Designing a nanobody against a bacterial HPA2-related acetyltransferase

The target, a bacterial protein of the histone acetyltransferase HPA2 group: MEIRIAVEQDITVLTKYDHHISKDELLNSIRLNRVYIGEMDGKFIGWLRFNLFWDNTPFMNMLFLLDDYRGSGFGKELVNYWEEKMKKLNHEVVMTSTASDEYAQHFYVKKGYQTVGGFNFLEAPYEIIMMKKL

The starting nanobody: QVQLQESGGGSVQAGGSLRLSCVASGSLLRFYVVDWYRQAPGKQRELVAGINSGGLLTYGDFVKGRFTISRDNAKNTVYLQMDSLKPEDTAVYYCAAQRSSGGADNPRYWGHGTQVTVSS

Computed backbone of the complex, before any changes:
């Protein structure tokens, strides 16, 4: 898998799949270098999008692979690439979250993330905050 | 895991209307991004409309103005109101849902699809 920072022209392909965020906010994220594109033979297969928790700490908001590319370790490759980039930018810590009723916790624990708290958002399942020291 | 079931498809004459429903079980759709996609024979699957947990609406360029997506949280159901239907709208329509919070292994769950056929 080839991984690269998204550029503004990637907005067309990303808006086909990422409806968690408005187009304007997605474009802002691209301009801030907060979106990573995964590709196989020049073909879009997924992305990772992050923001800054408390304005400073990288927080992964989105990790997605197209269905045909799931279960092959590409999610791990995207996260590893992102973590190395954050380390090179002198971040000491990275974060993410997952719902308590999803098994994604296992994926993050295997990658060295630890639970550090959580919250209830309305009637949604408890959201678990996870953190890793780089 | 969320389970999705589409209904409301069928045959209609051009200019007519249909209302598709996507009913969920196993999770509350109000905390998901819910999209309608369609796929005609020999064509790629394409976005029709989406609604996120915050109420943000997305429409494919080709359907803006004719279709309306909405959500009824009490019924755990997302609707697609399709007006002014054209033969080009003939396709299998799929409901898809993805959890609103990010993180690894955030899969998209798909319904089985419902056929819409628009005759001239």
């Amino acid at each position: 898998m080839e991984i690269r920072i998204a550029v503004e022209q990637d907005i067309t392909v990303l808006t086909k799949y990422d409806h968690h965020i408005s187009k304007d906010e997605l474009l802002n994220s691209i301009r801030l270098n907060r979106v990573y594109i995964g590709e196989m033979d020049g073909k879009f297969i997924g992305w990772l999008r992050f923001n800054l928790f408390w304005d400073n700490t990288p927080f992964m908001n989105m990790l997605f692979l197209l269905d045909d590319y799931r279960g092959s370790g590409f999610g791990k490759e995207l996260v590893n690439y992102w973590e190395e980039k954050m380390k090179k930018l002198n971040h000491e810590v990275v974060m993410t979250s997952t719902a308590s009723d999803e098994y994604a916790q296992h994926f993050y624990v295997k990658k060295g993330y630890q639970t550090v708290g959580g919250f209830n958002f309305l009637e949604a399942p408890y959201e678990i905050i996870m953190m890793k020291k780089l | 895991q969320v389970q999705l079931q589409e209904s409301g498809g069928g045959s209609v004459q051009a200019g007519g209307s249909l209302r598709l429903s996507c009913v969920a079980s196993g999770s509350l759709l109000r905390f998901y991004v819910v999209d309608w996609y369609r796929q005609a024979p020999g064509k790629q699957r394409e976005l029709v409309a989406g609604i996120n947990s915050g109420g943000l609406l997305t429409y494919g360029d080709f359907v803006k103005g004719r279709f309306t997506i909405s959500r009824d949280n009490a019924k755990n159901t997302v609707y697609l109101q399709m007006d002014s239907l054209k033969p080009e709208d003939t396709a299998v329509y799929y409901c898809a849902a993805q959890r609103s919070s990010g993180g690894a292994d955030n899969p998209r769950y798909w319904g089985h699809g419902t056929q819409v056929t628009v005759s001239s």

The site combines the target's His19–Ser22 loop, strand residues around Leu63, a helix bearing Phe107 and Tyr108, and an acidic loop around Glu123. The nanobody's CDR1 meets the histidines and the acidic loop, while CDR3 reaches the strands and helix. Numbering runs sequentially along each chain, without an antibody scheme, and all mutations are in the binder. Every structure and binding effect here is a computed estimate that experiments would have to confirm.

1. Problem: What does Ser101Met do in CDR3? Solution: Predicted affinity is essentially unchanged. Serine hydrogen-bonds to target Glu127, whereas methionine rests against target Phe121. A polar contact is traded for a hydrophobic one, apparently at equal value, and the starting design remains the baseline.

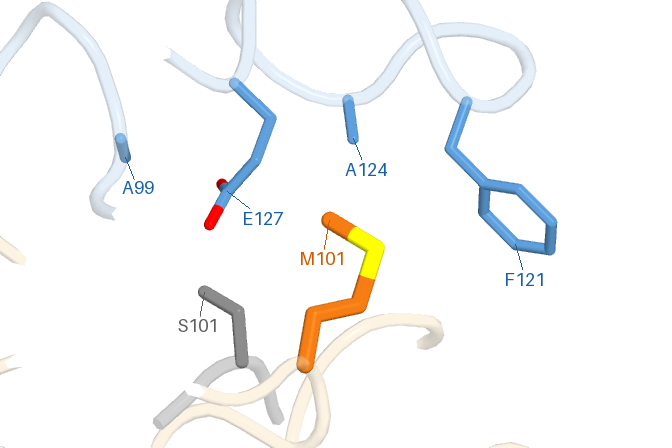
Ser101Met near target Phe121 and Glu127, with the old side chain gray, the new one orange and target residues blue. Only one of the repeated predictions is pictured each time, with dashes for its possible hydrogen bonds; the description keeps to bonds found in a majority of the models.

2. Problem: How does Leu56Tyr fare in CDR2? Solution: Predicted binding stays about level. Tyrosine keeps leucine's contact with target Ser22 and adds a hydrogen bond to the backbone of target Lys23. Binder Tyr37, Arg108 and Trp110 lose their hydrogen bonds, which may cancel the gain. Leucine stays.

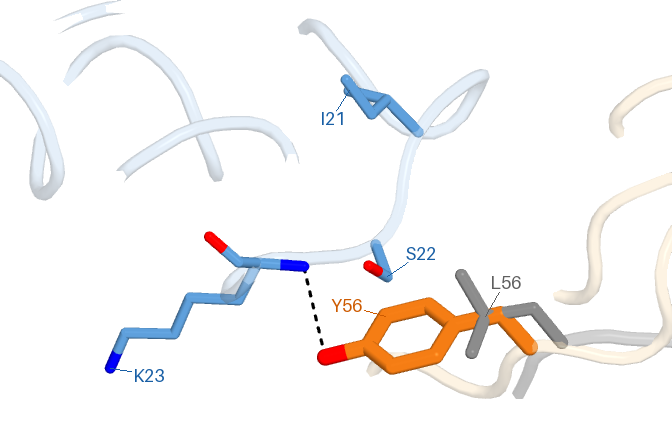
Leu56Tyr beside target Ile21, Ser22 and Lys23.

3. Problem: What follows from Asp35Asn in CDR1? Solution: Predicted affinity decreases. Aspartate touches and hydrogen-bonds to target His19, but the asparagine variant cannot be placed reliably. The two side chains are similar in size, so the carboxylate probably matters, perhaps as a stronger acceptor for the histidine. Asp35 is retained.

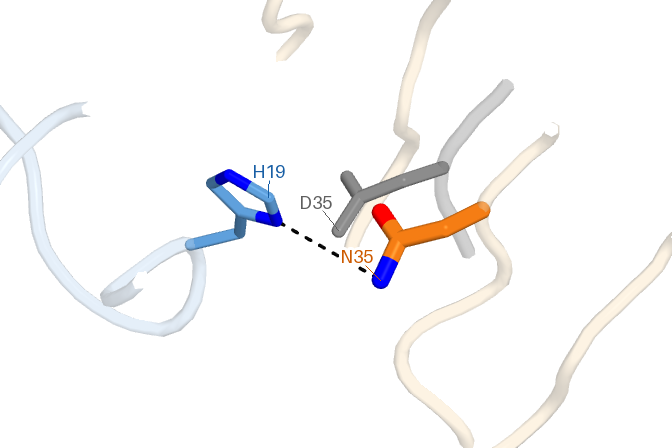
Asp35Asn next to target His19.

4. Problem: What happens with Gly102Ala and Gly103Asn together? Solution: The modelled interface improves, and the pose shifts. Gly102 had a backbone hydrogen bond with target Asn61; Ala102 instead sits against target Met60 and bonds through its backbone to target Tyr108. Gly103 only grazed the site, while Asn103 contacts target Ala104. Replacing glycines may steady the loop as well as fill space, though the two effects and the two mutations cannot be separated. Both enter the baseline.

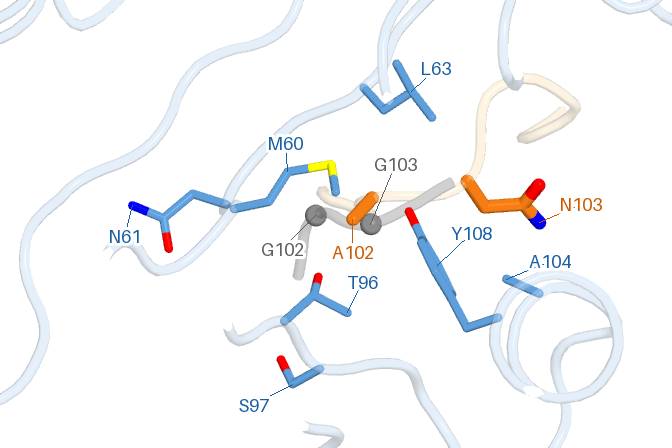
Gly102Ala and Gly103Asn among target Met60, Asn61, Ala104 and Tyr108.

5. Problem: Where do Asn103Gly and Ala104Asp lead? Solution: Predicted binding is much weaker, with no dependable pose. In the baseline, Asn103 touches target Ala104, and the binder's own Ala104 lies against target Leu63 and Leu65. Burying a carboxylate among leucines is likely costly, and glycine may loosen the loop as well. Neither is kept.

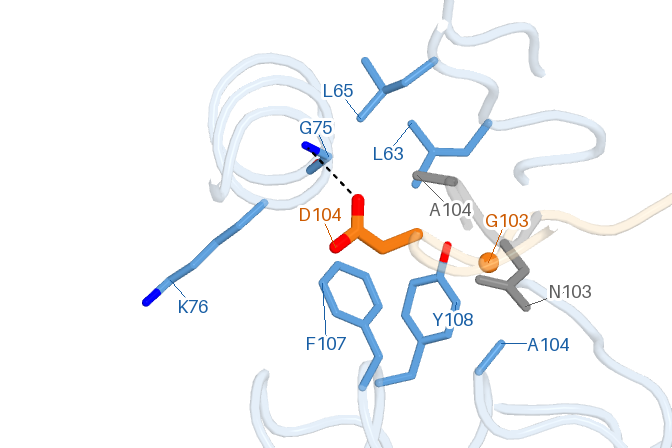
Ala104Asp and Asn103Gly near target Leu63, Leu65 and Ala104.

6. Problem: What is the effect of Arg30Tyr with Val33Ala? Solution: The modelled interface deteriorates sharply, and the placement becomes uncertain. Arg30 forms a salt bridge with target Glu123, which tyrosine cannot reproduce. Val33 leans on target His19 and His20, where alanine offers less surface. Either loss could be responsible, and the baseline stands.

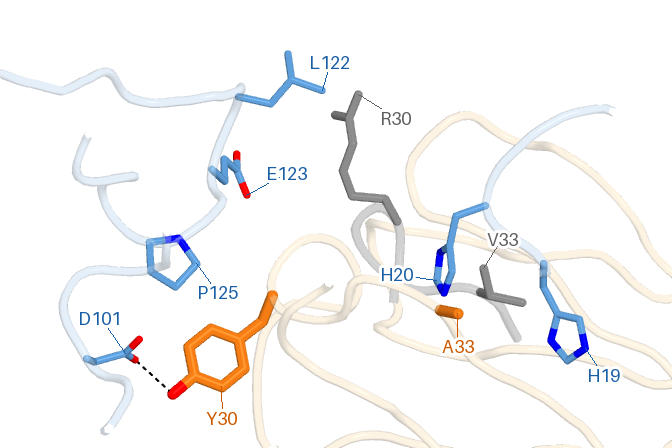
Val33Ala and Arg30Tyr with target His19, His20 and Glu123.

7. Problem: How does the design respond to Val33Ser and Gln98Thr? Solution: Predicted affinity decreases. Serine scarcely reaches the target histidines that valine covered. Thr98 gives up glutamine's contact with target Phe64 for a hydrogen bond to target His20. That bond seemingly does not repay the lost packing, and both mutations are dropped.

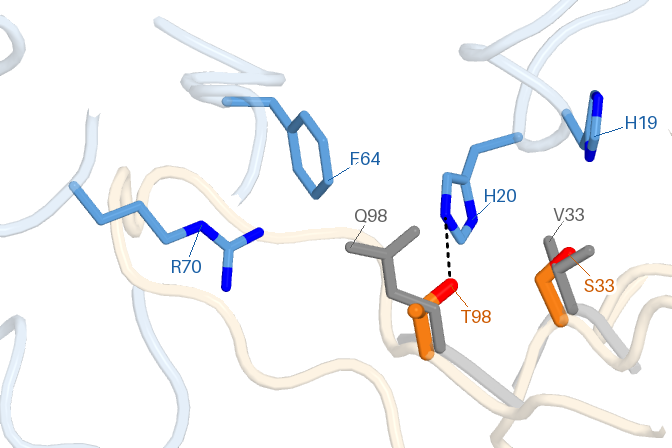
Val33Ser and Gln98Thr around target His19, His20 and Phe64.

8. Problem: What about Val33Ile paired with Asn103Arg? Solution: Predicted binding is far weaker, and no trustworthy pose emerges. Both side chains grow, one where valine meets the target histidines and the other where asparagine meets target Ala104. Crowding is plausible, but there are no new contacts to confirm it. The baseline is unchanged.

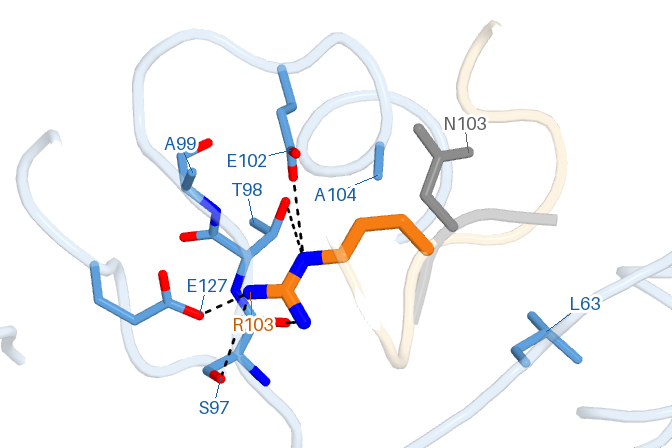
Asn103Arg near target Ser97, Glu102 and Ala104.

9. Problem: What comes of Leu56Ala and Asp105Ile? Solution: The modelled interface deteriorates. Alanine still touches target Ser22, as leucine did. Ile105 exchanges aspartate's hydrogen bond to the backbone of target Gly71 for packing against target Ala104 and Phe107. The lost bond or the smaller residue 56 may outweigh that gain, although the contacts do not settle it. Neither carries forward.

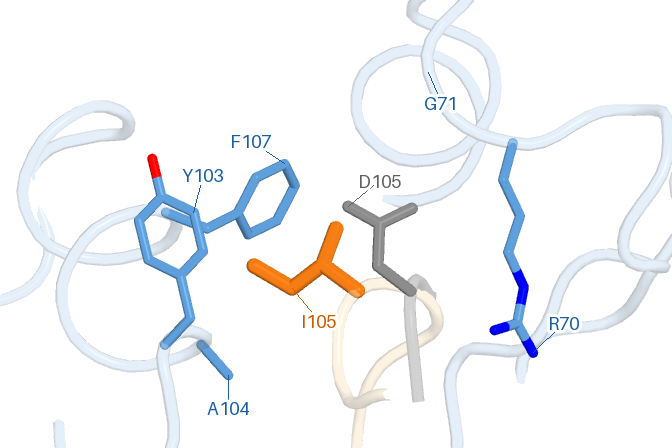
Asp105Ile near target Gly71, Ala104 and Phe107.

10. Problem: What does Ser101Arg do? Solution: Predicted affinity increases. In the current pose, serine has a backbone hydrogen bond with target Leu63 and also bonds to target Glu102. Arginine keeps the first and lies against target His20, while binder Ser100 takes over bonding to Glu102 and binder Gln98 gains a bond to His20. No salt bridge appears for the arginine, so the benefit seems to come from its reach and the rearranged neighbors. Arg101 joins the baseline.

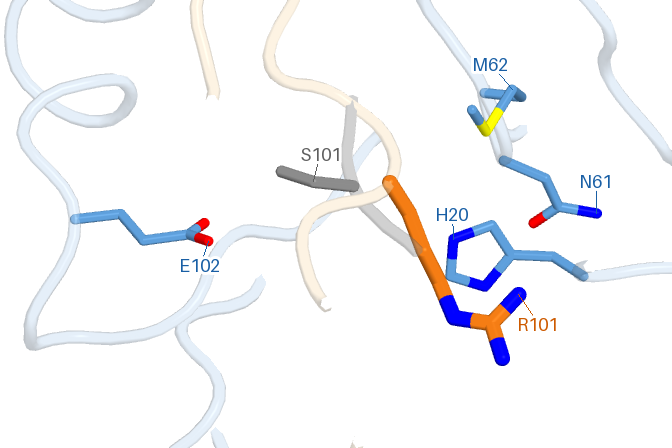
Ser101Arg with target His20, Met62 and Glu102.

11. Problem: How do Ala104Pro and Asp105Glu play out? Solution: Predicted binding is stronger. Binder Ala104 contacted target Leu63 and Leu65 and bonded through its backbone to target Arg70; proline nestles against target Leu63 and Phe107. Glu105 loses aspartate's bond to target Gly71, but its backbone now bonds to Arg70. Proline's nonpolar ring plausibly suits this patch and stiffens the loop, though the credit belongs to the pair. Both are adopted.

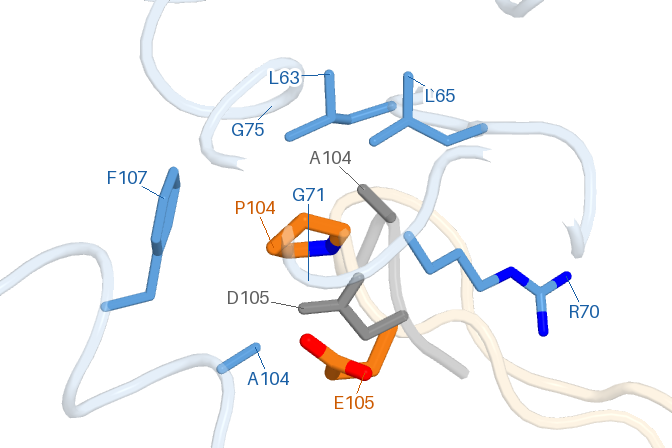
Ala104Pro and Asp105Glu beside target Leu63, Arg70 and Phe107.

12. Problem: What results from Phe31Ile with Asn106Pro? Solution: Predicted affinity decreases steeply, and the binder has no reliable placement. Phe31 spreads across target Phe121 through Ala124, a stretch that the smaller isoleucine may not cover. Asn106 touches target Phe64 and makes a backbone hydrogen bond to target Arg70, an arrangement proline could distort. Both are set aside.

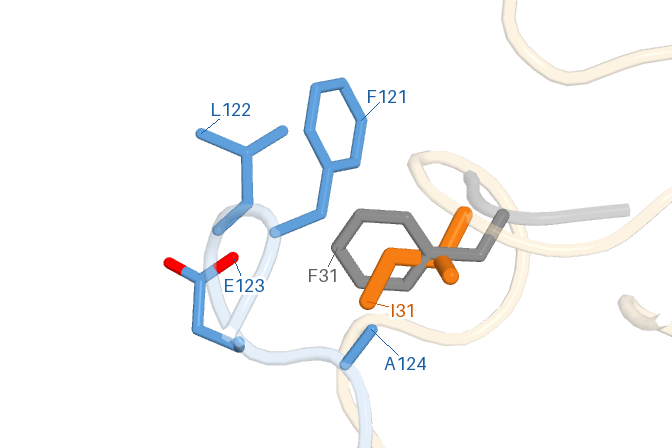
Phe31Ile against target Phe121, Leu122, Glu123 and Ala124.

13. Problem: And Asn103Ser combined with Asn106Pro? Solution: The modelled interface deteriorates markedly. Ser103 replaces contact with target Ala104 by a backbone bond with target Leu63. Pro106 touches target Arg70 but loses asparagine's bond to it and the contact with target Phe64. Elsewhere, binder Arg99 loses a salt bridge to target Asp101, while binder Arg45 gains one to target Asp67. Proline at 106 is a suspect, though never tested alone, and both asparagines remain.

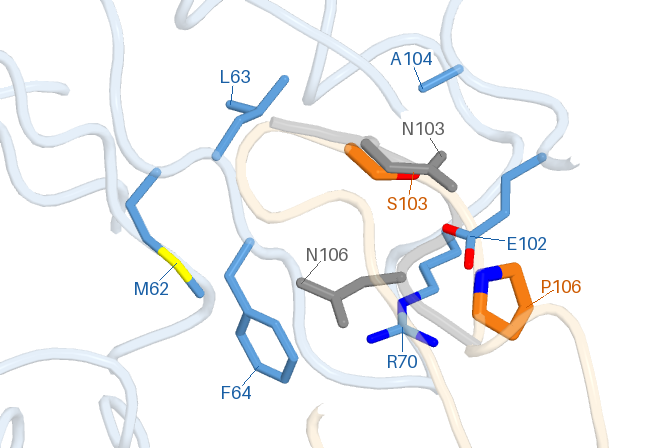
Asn103Ser and Asn106Pro near target Leu63, Phe64, Arg70 and Ala104.

14. Problem: What happens under Arg101Ser and Ala102Gly? Solution: Predicted binding is much weaker. Arg101 lay against target His20 and Met62 and paired its backbone with target Leu63, while Ala102 engaged target Met60 and Tyr108. Serine and glycine only brush the surface, suggesting that this stretch needs side-chain bulk to stay seated. The baseline keeps Arg101 and Ala102.

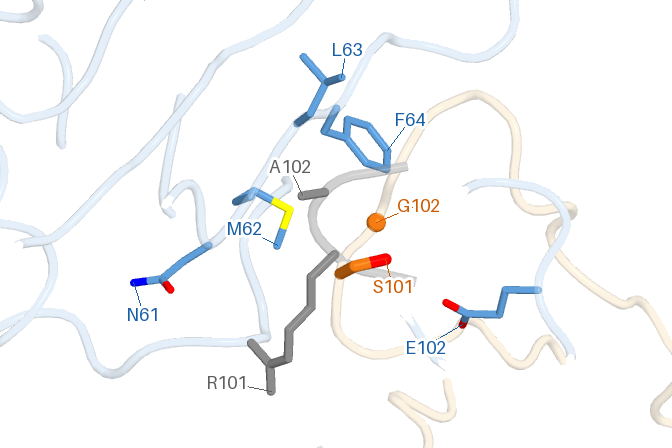
Ala102Gly and Arg101Ser near target Met62, Leu63 and Phe64, with the old binder laid onto the new pose.

15. Problem: What is the outcome of Leu28Lys with Arg101Ser? Solution: Predicted affinity decreases greatly. Lysine forms a salt bridge with target Glu123, which leucine hardly reached. However, Ser101 loses arginine's packing and backbone bond, and binder Gln98 and Ser100 lose their bonds to target His20. Given variant 10, removing arginine is the likelier cause. Neither mutation is taken up.

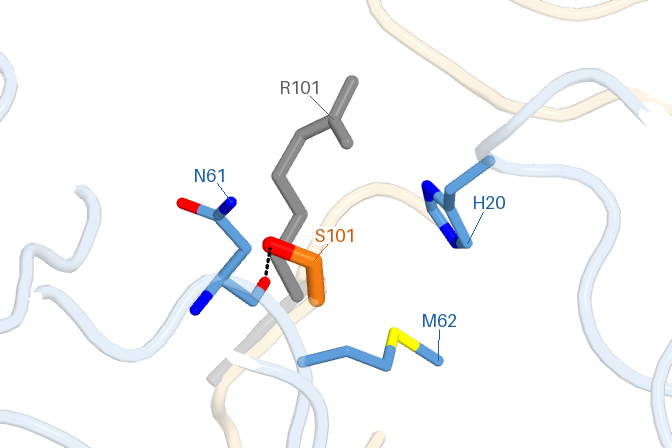
Arg101Ser near target His20, Asn61 and Met62.

The best design is variant 11, carrying Ser101Arg, Gly102Ala, Gly103Asn, Ala104Pro and Asp105Glu. Its predicted binding is far stronger than that of the start, with moderate confidence in the modelled interface.

Its sequence: QVQLQESGGGSVQAGGSLRLSCVASGSLLRFYVVDWYRQAPGKQRELVAGINSGGLLTYGDFVKGRFTISRDNAKNTVYLQMDSLKPEDTAVYYCAAQRSRANPENPRYWGHGTQVTVSS

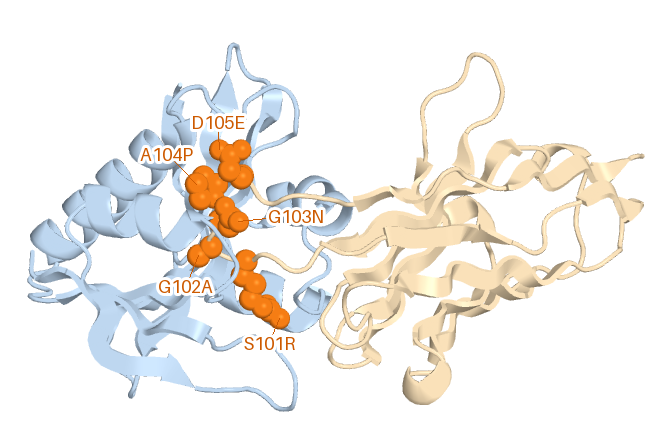
The final complex, with the target pale blue, the binder pale orange and side chains that differ from the start as orange spheres.

For this target, the predictions favor a well-seated CDR3. That means a long arginine at 101 against target His20 and Met62, and compact nonpolar residues at 102 and 104, facing target Met60 and Tyr108, and Leu63 and Phe107, respectively. Asn103 touches the target helix, Glu105 and Asn106 offer backbone bonds to target Arg70, and Arg99 pairs with target Asp101 and Glu102. In CDR1, they favor keeping the Asp35 carboxylate and Val33 at the target histidines, with positive Arg30 and aromatic Phe31 at the acidic loop.

The predictions disfavor neutralizing Asp35. With less certainty, since these mutations came in pairs, they also argue against returning to serine or glycine at 101–103, placing an acid at 104 or proline at 106, and replacing Val33. An added hydrogen bond or salt bridge does not appear to compensate when existing packing is lost.